# Designing a minibinder against EngB

The target is the probable GTP-binding protein EngB from the Patescibacteria group.

Target sequence: MRIESAIFRKGIRGNDNILFEEKPQVAFVGRSNVGKSSLMNCLLNRNDLVKSGKMPGKTREINFFLVNGKILFVDLPGYGYANLPIDVREQLVRMIQWYFFQKVFKRKAVLVLDAKVGPNDMDIEMYRILREQREEVIIVANKIDTLNQKEKNQQIKMISEKMPGAEIIPCSAKTKEGRDLILKRIFS

Starting binder sequence: MEKRYLETMMDKYGLSEKESKKVFKKAKKEFDKIKKSGKDGEPTDETLYEPVKKYLKEFLKKKAKKQ

Computed backbone of the complex, before any changes:
Amino acid sequence: MRIESAIFRKGIRGNDNILFEEKPQVAFVGRSNVGKSSLMNCLLNRNDLVKSGKMPGKTREINFFLVNGKILFVDLPGYGYANLPIDVREQLVRMIQWYFFQKVFKRKAVLVLDAKVGPNDMDIEMYRILREQREEVIIVANKIDTLNQKEKNQQIKMISEKMPGAEIIPCSAKTKEGRDLILKRIFS
Amino acid sequence: MEKRYLETMMDKYGLSEKESKKVFKKAKKEFDKIKKSGKDGEPTDETLYEPVKKYLKEFLKKKAKKQ
Repeated sequence: MRIESAIFRKGIRGNDNILFEEKPQVAFVGRSNVGKSSLMNCLLNRNDLVKSGKMPGKTREINFFLVNGKILFVDLPGYGYANLPIDVREQLVRMIQWYFFQKVFKRKAVLVLDAKVGPNDMDIEMYRILREQREEVIIVANKIDTLNQKEKNQQIKMISEKMPGAEIIPCSAKTKEGRDLILKRIFS
Repeated sequence: MEKRYLETMMDKYGLSEKESKKVFKKAKKEFDKIKKSGKDGEPTDETLYEPVKKYLKEFLKKKAKKQ
């Protein structure tokens, strides 16, 4: 798939008509610091369209980007950022769960992990929630450029064991490894 | 907002429209209490999911017991 256009549409905090447009949604979810914004920018062939959430407590919105005039990329807030108050962290998880509870036209979920760190208990719980909500989940193991070949194999195996049934695509937003395979899967 | 929650409960969880409306009514009542008592930083619209999830789970448990 070729990216021809990508534009920011809007950020939402709750119910909004954009959720119910007849356009497929590709929703990106992951812990803070897994490189979710960098991955989205890499996929869209942009440097800074998707903004990093480096301001704790400021980004409490779900951001929608219209891609090729046909598909919505959905940037969900990161979960599990330790420097936020616990009530703020819980609120962000509730917003993510609320979003995935909504019946929309079509949706794929992309769960972004840091391949070097691997999934923690929060990532495993998020995967369980997405499966319970009947979502199609694609796992993207980002930052593989930080691993040698043996480490890559070990981490992919471990992720597969902890998150059974999911397709796992190793990638690096830095080197663009895996980019085309991800695009093929999310646009199929 | 109500229409979308009802559709989810009917489509994903097999509730009738009448059952879905009962669950939503209970959830909305609890949501309105949370909204009124909410303090700084409490989002209003996304908190409806928590009471919907709660009363949906309760309803499904009751339905399973009657079978």

All structures and binding effects described here are computed, and however reasonable they look, none has been measured.

## The binder's third helix

Round 1. What does Y49N do in helix 3 of the binder?

Prediction: The mutation is disfavored by the calculation. It trades a large aromatic ring for a small polar amide, but neither version can be placed reliably on the target, so contacts cannot explain the difference. The starting design remains the parent, the best design so far and the one that receives the next mutation.

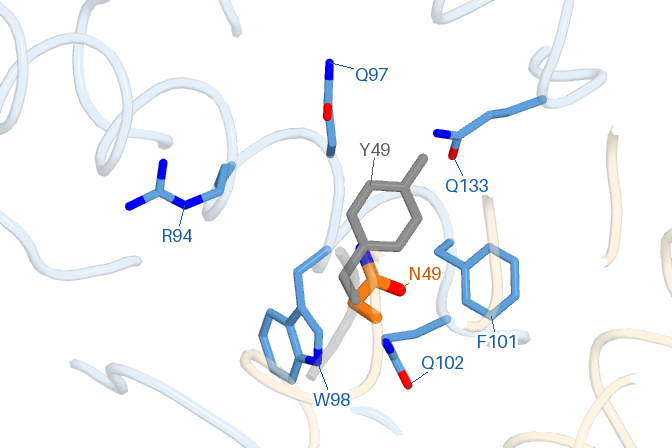
Y49N is shown near target Q97, W98, F101 and Q133, with the old side chain in gray, the new one in orange and target residues in blue. These views use one predicted model apiece and draw its polar contacts as dashes; the text goes by what most predictions agree on, which may be fewer bonds.

Round 2. What happens with E46Q, earlier in the same helix?

Prediction: Predicted affinity is higher, and the binder now has a defined position on the target. Q46 forms a hydrogen bond to the backbone of target R13 and rests against target M95 and W98. Glutamine has nearly the shape of glutamate, but it is neutral and can donate hydrogen bonds, which probably suits a site between backbone and hydrophobic side chains. The E46Q design becomes the parent.

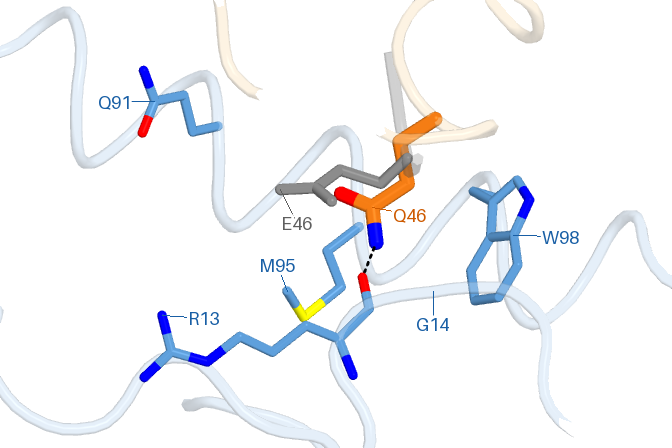
E46Q is shown with target R13, G14, Q91, M95 and W98.

Round 3. How does the new parent respond to Y49F?

Prediction: The calculation finds little difference. Y49 lies against target Q97, W98 and F101 and hydrogen bonds to target Q133. Phenylalanine keeps the ring contacts and loses the bond, suggesting that the ring matters more than the hydroxyl in this parent. Y49 stays.

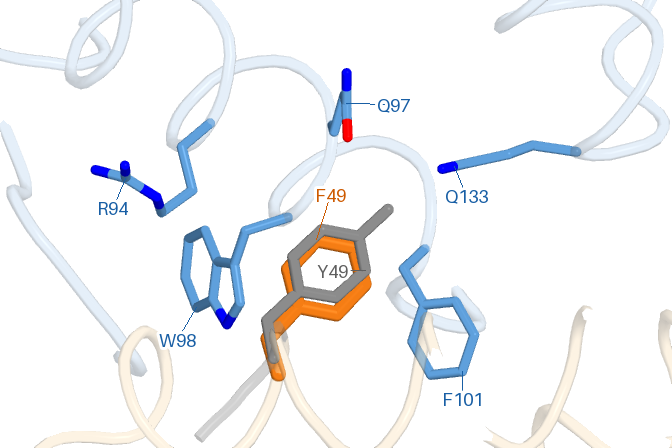
Y49F is shown with target R94, Q97, W98, F101 and Q133.

## The first helix and the loop before helix 3

Round 4. What is the effect of Y13E in the binder's helix 1?

Prediction: The result is a large predicted loss. Y13 sits against target F101 and R134, whereas the glutamate variant has no reliable placement. A negative charge might seem a good partner for arginine, but the site appears to need the broad face of a ring. Y13 is kept.

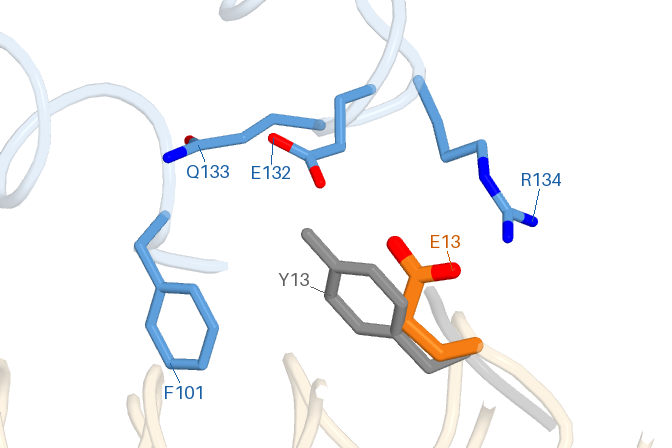
The Y13E variant is laid onto the parent's pose beside target F101, E132, Q133 and R134.

Round 5. What comes of E42I in the binder's loop?

Prediction: Predicted affinity is essentially unchanged. E42 has no consistent target contact in this parent, and isoleucine only grazes target Q91 and R94. Such light contact with polar neighbors probably offers a hydrophobic side chain little to gain. The parent stands.

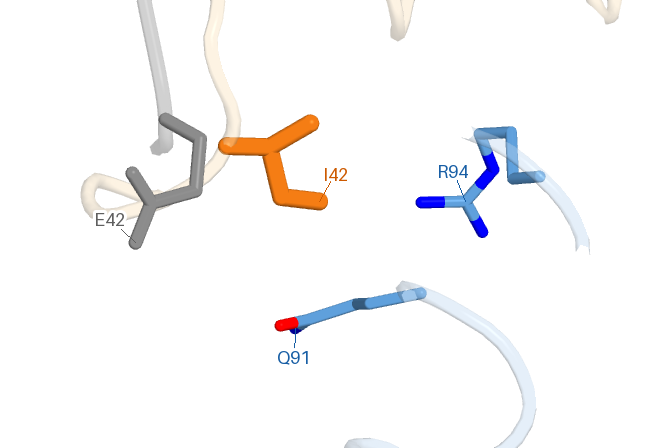
E42I is shown with target Q91 and R94.

Round 6. Back in helix 1, how does T8D fare?

Prediction: The calculation strongly disfavors it. T8 hydrogen bonds to the backbone of target F101 and K103 and also touches F101. With aspartate, the binding position becomes uncertain. Aspartate lacks threonine's hydroxyl donor and methyl group, and its charge is probably unwelcome beside backbone carbonyls and an aromatic ring. T8 stays.

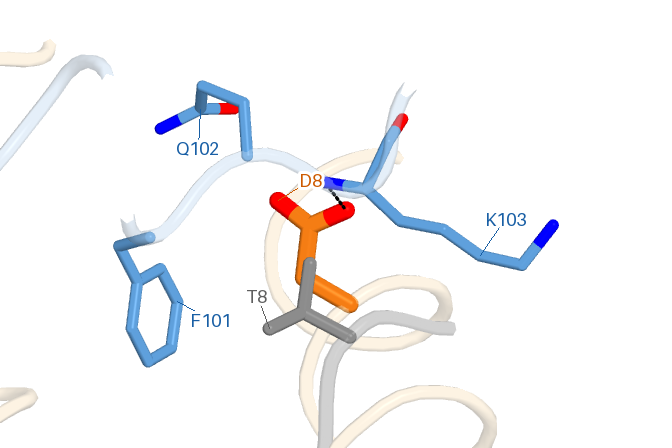
T8D is shown with target F101, Q102 and K103.

Round 7. What does Y13W do?

Prediction: There is no clear predicted gain or loss. Tryptophan preserves the tyrosine's contacts with target F101 and R134 and extends to target E132 and Q133. A large aromatic side chain seems sufficient here, with no evident return on the extra reach. The parent keeps Y13.

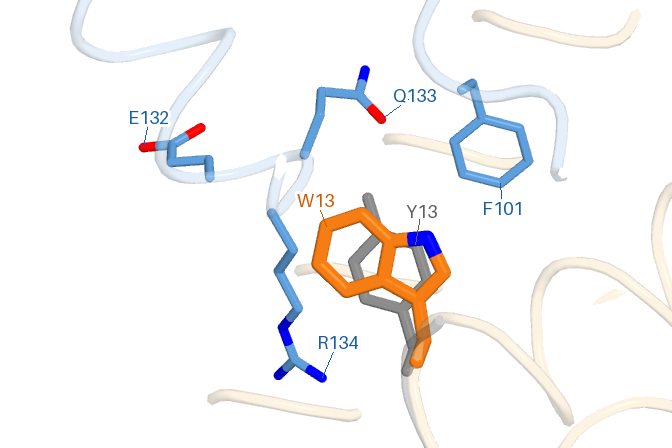
Y13W is shown with target F101, E132, Q133 and R134.

Round 8. What follows from E42S in the loop?

Prediction: The calculation is indifferent. Neither glutamate nor serine holds a lasting contact with the target. Together with the isoleucine result, this suggests that binder position 42 contributes little in this parent. E42 remains.

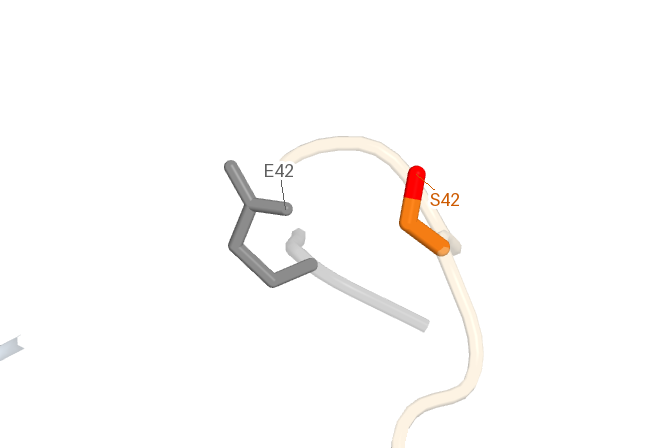
E42S is shown with the parent laid onto the variant's pose and no target residue close enough to draw.

Round 9. How does D11W in helix 1 compare with the parent?

Prediction: Predicted affinity stays about level. D11 touches target K103 and forms a salt bridge with it. Tryptophan gives up the charge pairing but still lies against the lysine, so the salt bridge appears dispensable, at least with this replacement. The mutation is not carried forward.

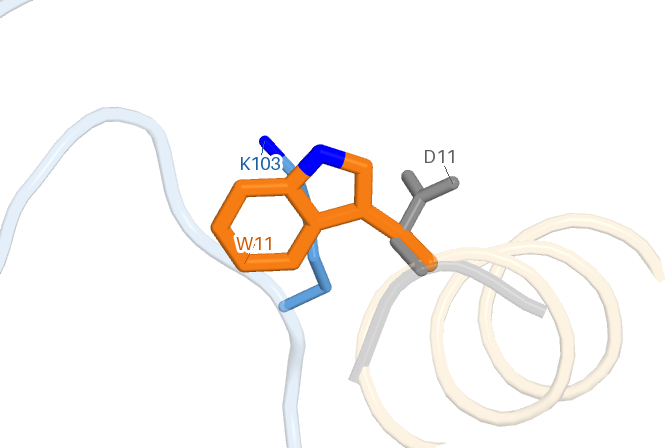
D11W is shown with target K103.

## Both helices along the target surface

Round 10. What happens with Y49R in helix 3?

Prediction: Predicted affinity is much lower. Tyrosine lies against target Q97, W98 and F101 and bonds to Q133, while the arginine variant cannot be positioned with confidence. Arginine can hydrogen bond too, but a flexible, charged chain is probably a poor substitute for a ring in this largely aromatic setting. Y49 is retained.

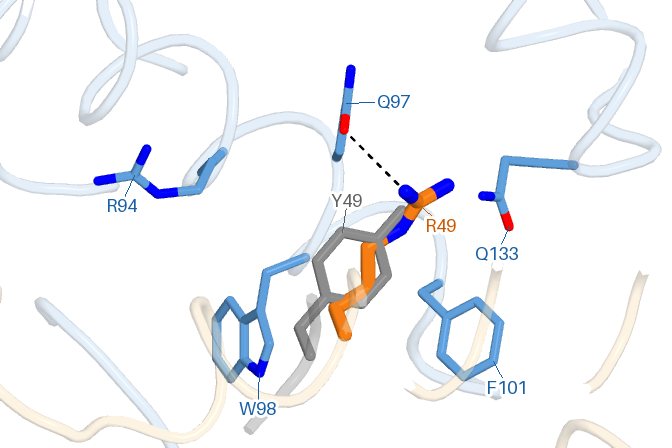
Y49R is shown with target R94, Q97, W98, F101 and Q133.

Round 11. What is the effect of D11M in helix 1?

Prediction: This mutation brings a large predicted loss, and the model no longer settles on a binding position. Methionine cannot form the aspartate's salt bridge with target K103, but neither can tryptophan, which is tolerated. The contacts do not explain the difference. D11 stays.

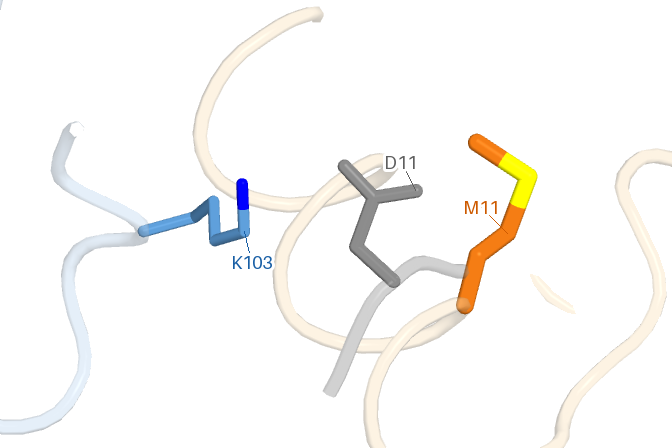
The D11M variant is laid onto the parent's pose beside target K103.

Round 12. How does Y13H fare in the same helix?

Prediction: Histidine is disfavored by the calculation. The parent's tyrosine meets target F101 and R134, but the variant's placement is unreliable. Histidine's ring is smaller and more polar than that of tyrosine or tryptophan, and it may cover this patch less well. The parent is unchanged.

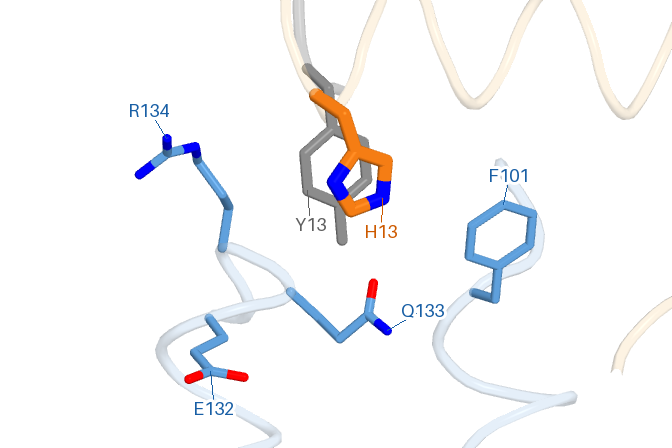
Y13H is shown with target F101, E132, Q133 and R134.

Round 13. What does the charge reversal E50K do in helix 3?

Prediction: Predicted affinity hardly moves. E50 touches target R94, while lysine makes no persistent target contact. The contact with R94 therefore seems to add little in this parent. E50 remains.

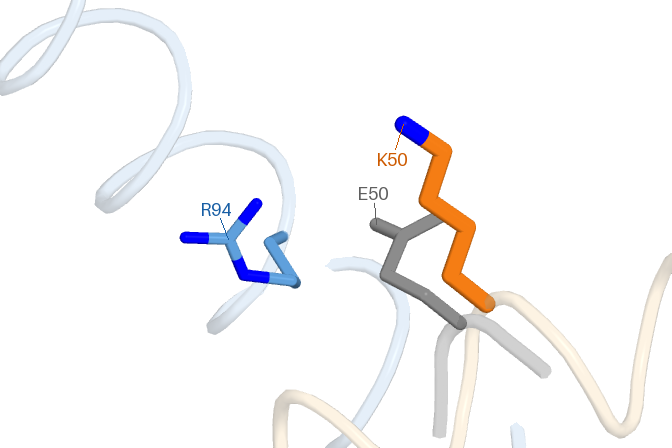
E50K is shown with target R94.

Round 14. What comes of Y13P in helix 1?

Prediction: The calculation strongly disfavors proline, and no dependable complex emerges. The mutation removes the ring that meets target F101 and R134. Proline also lacks the backbone NH used in helical hydrogen bonding, so it may disturb the local structure as well. Y13 stays.

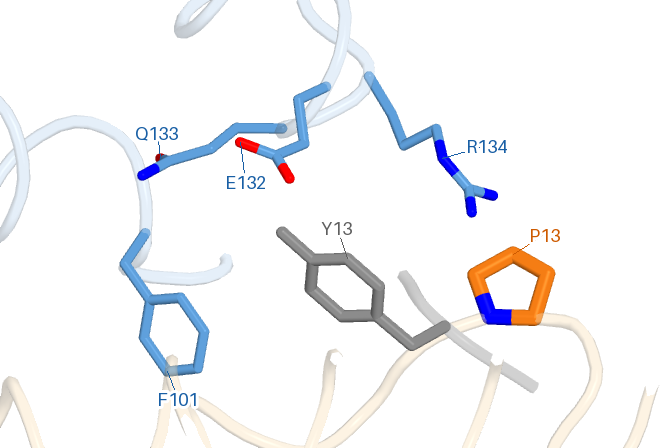
The Y13P variant is laid onto the parent's pose beside target F101, E132, Q133 and R134.

Round 15. And what about L56P in helix 3?

Prediction: Predicted affinity falls sharply. L56 makes a hydrophobic contact with target F101, whereas the proline variant has no trustworthy placement. Losing that contact and kinking the helix are both plausible causes, and this round cannot separate them. The parent still carries only E46Q.

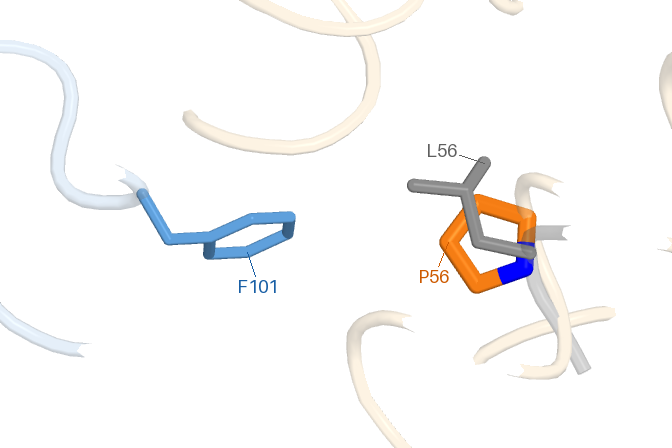
The L56P variant is laid onto the parent's pose beside target F101.

Round 16. How does the design respond to K53W in helix 3?

Prediction: The result is a large predicted gain. K53 hydrogen bonds to target Q97, while tryptophan instead lies against target F101, E132 and Q133. Its broad, rigid ring probably covers this surface better than a flexible lysine does.

Helix 1 adjusts too. Binder K12 gains a hydrogen bond to the backbone of target F101, binder Y13 reaches target Q133, and binder D11 no longer rests against target K103. These shifts may contribute to the gain. The design with E46Q and K53W becomes the parent.

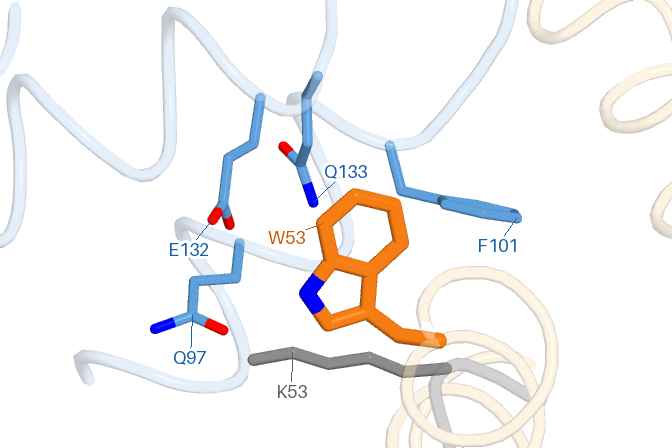
K53W is shown with target Q97, F101, E132 and Q133.

Round 17. With W53 in place, what does Y49F do?

Prediction: This time predicted affinity is lower. In this parent, Y49 hydrogen bonds to both target Q97 and Q133. Phenylalanine keeps the ring contacts with Q97, W98 and F101 but loses those bonds. Binder K12 also loses its bond to the target F101 backbone, although binder D11 regains contact with target K103 and binder Y13 gains a hydrogen bond to target Q133.

The hydroxyl may matter more now that binder position 53 no longer bonds to target Q97. A mutation that is neutral in one parent can thus be costly in another. Y49 is kept.

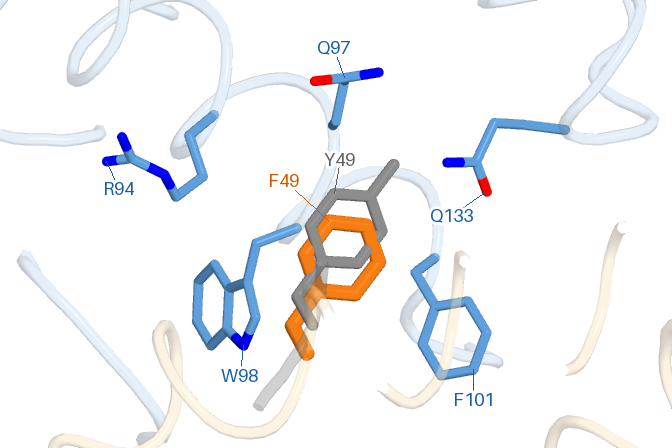
Y49F in the W53 parent is shown with target R94, Q97, W98, F101 and Q133.

Round 18. What is the effect of E7K in helix 1?

Prediction: The mutation is favored by the calculation. Neither glutamate nor lysine makes a steady target contact here. The only new proximity is between binder K57 and target R128, whose like charges would normally repel, so the contacts do not account for the gain. E7K is carried forward.

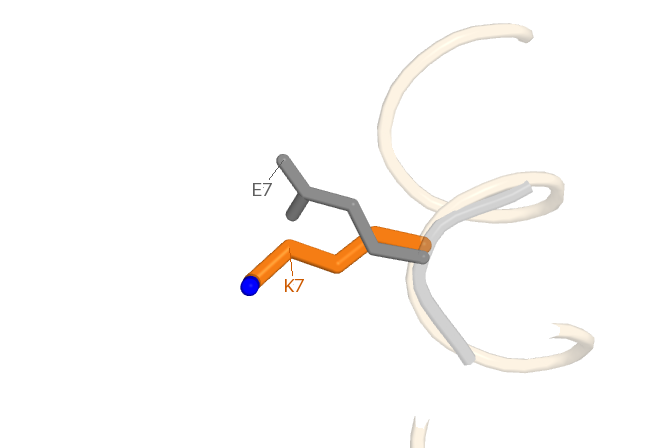
E7K is shown with no target residue close enough to draw.

## The whole interface

The best design combines E7K, E46Q and K53W. Its predicted affinity is much higher than that of the starting design, and its interface is modelled with confidence.

Final binder sequence: MEKRYLKTMMDKYGLSEKESKKVFKKAKKEFDKIKKSGKDGEPTDQTLYEPVWKYLKEFLKKKAKKQ

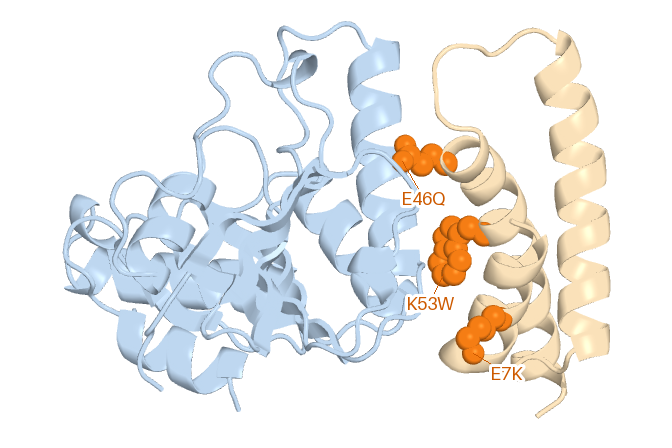
The final complex shows the target in pale blue, the binder in pale orange and the side chains that differ from the start as orange spheres.

The predictions favor a binder that surrounds target F101. In the final model, Y5, T8 and Y13 from binder helix 1 meet it, as do Y49, V52, W53 and L56 from helix 3. Large aromatic side chains are preferred at the core: tyrosine or tryptophan at binder position 13, tryptophan at 53, and tyrosine at 49, where the hydroxyl counts once W53 is present. Binder positions 5 and 52 are untested.

Around that core, the calculation favors neutral glutamine at binder position 46, beside target M95, W98 and the R13 backbone, and threonine over aspartate at 8. Lysine is preferred at 7 for unclear reasons. Binder E42 and E50 both form salt bridges with target R94 in the final model, yet both tolerate replacement in an earlier parent, so their importance is uncertain.

The predictions argue against glutamate or histidine at binder position 13, arginine or asparagine at 49, methionine at 11, and proline at 13 or 56. Overall, they favor intact helices that present broad rings to the F101 patch, with neutral hydrogen-bonding groups alongside.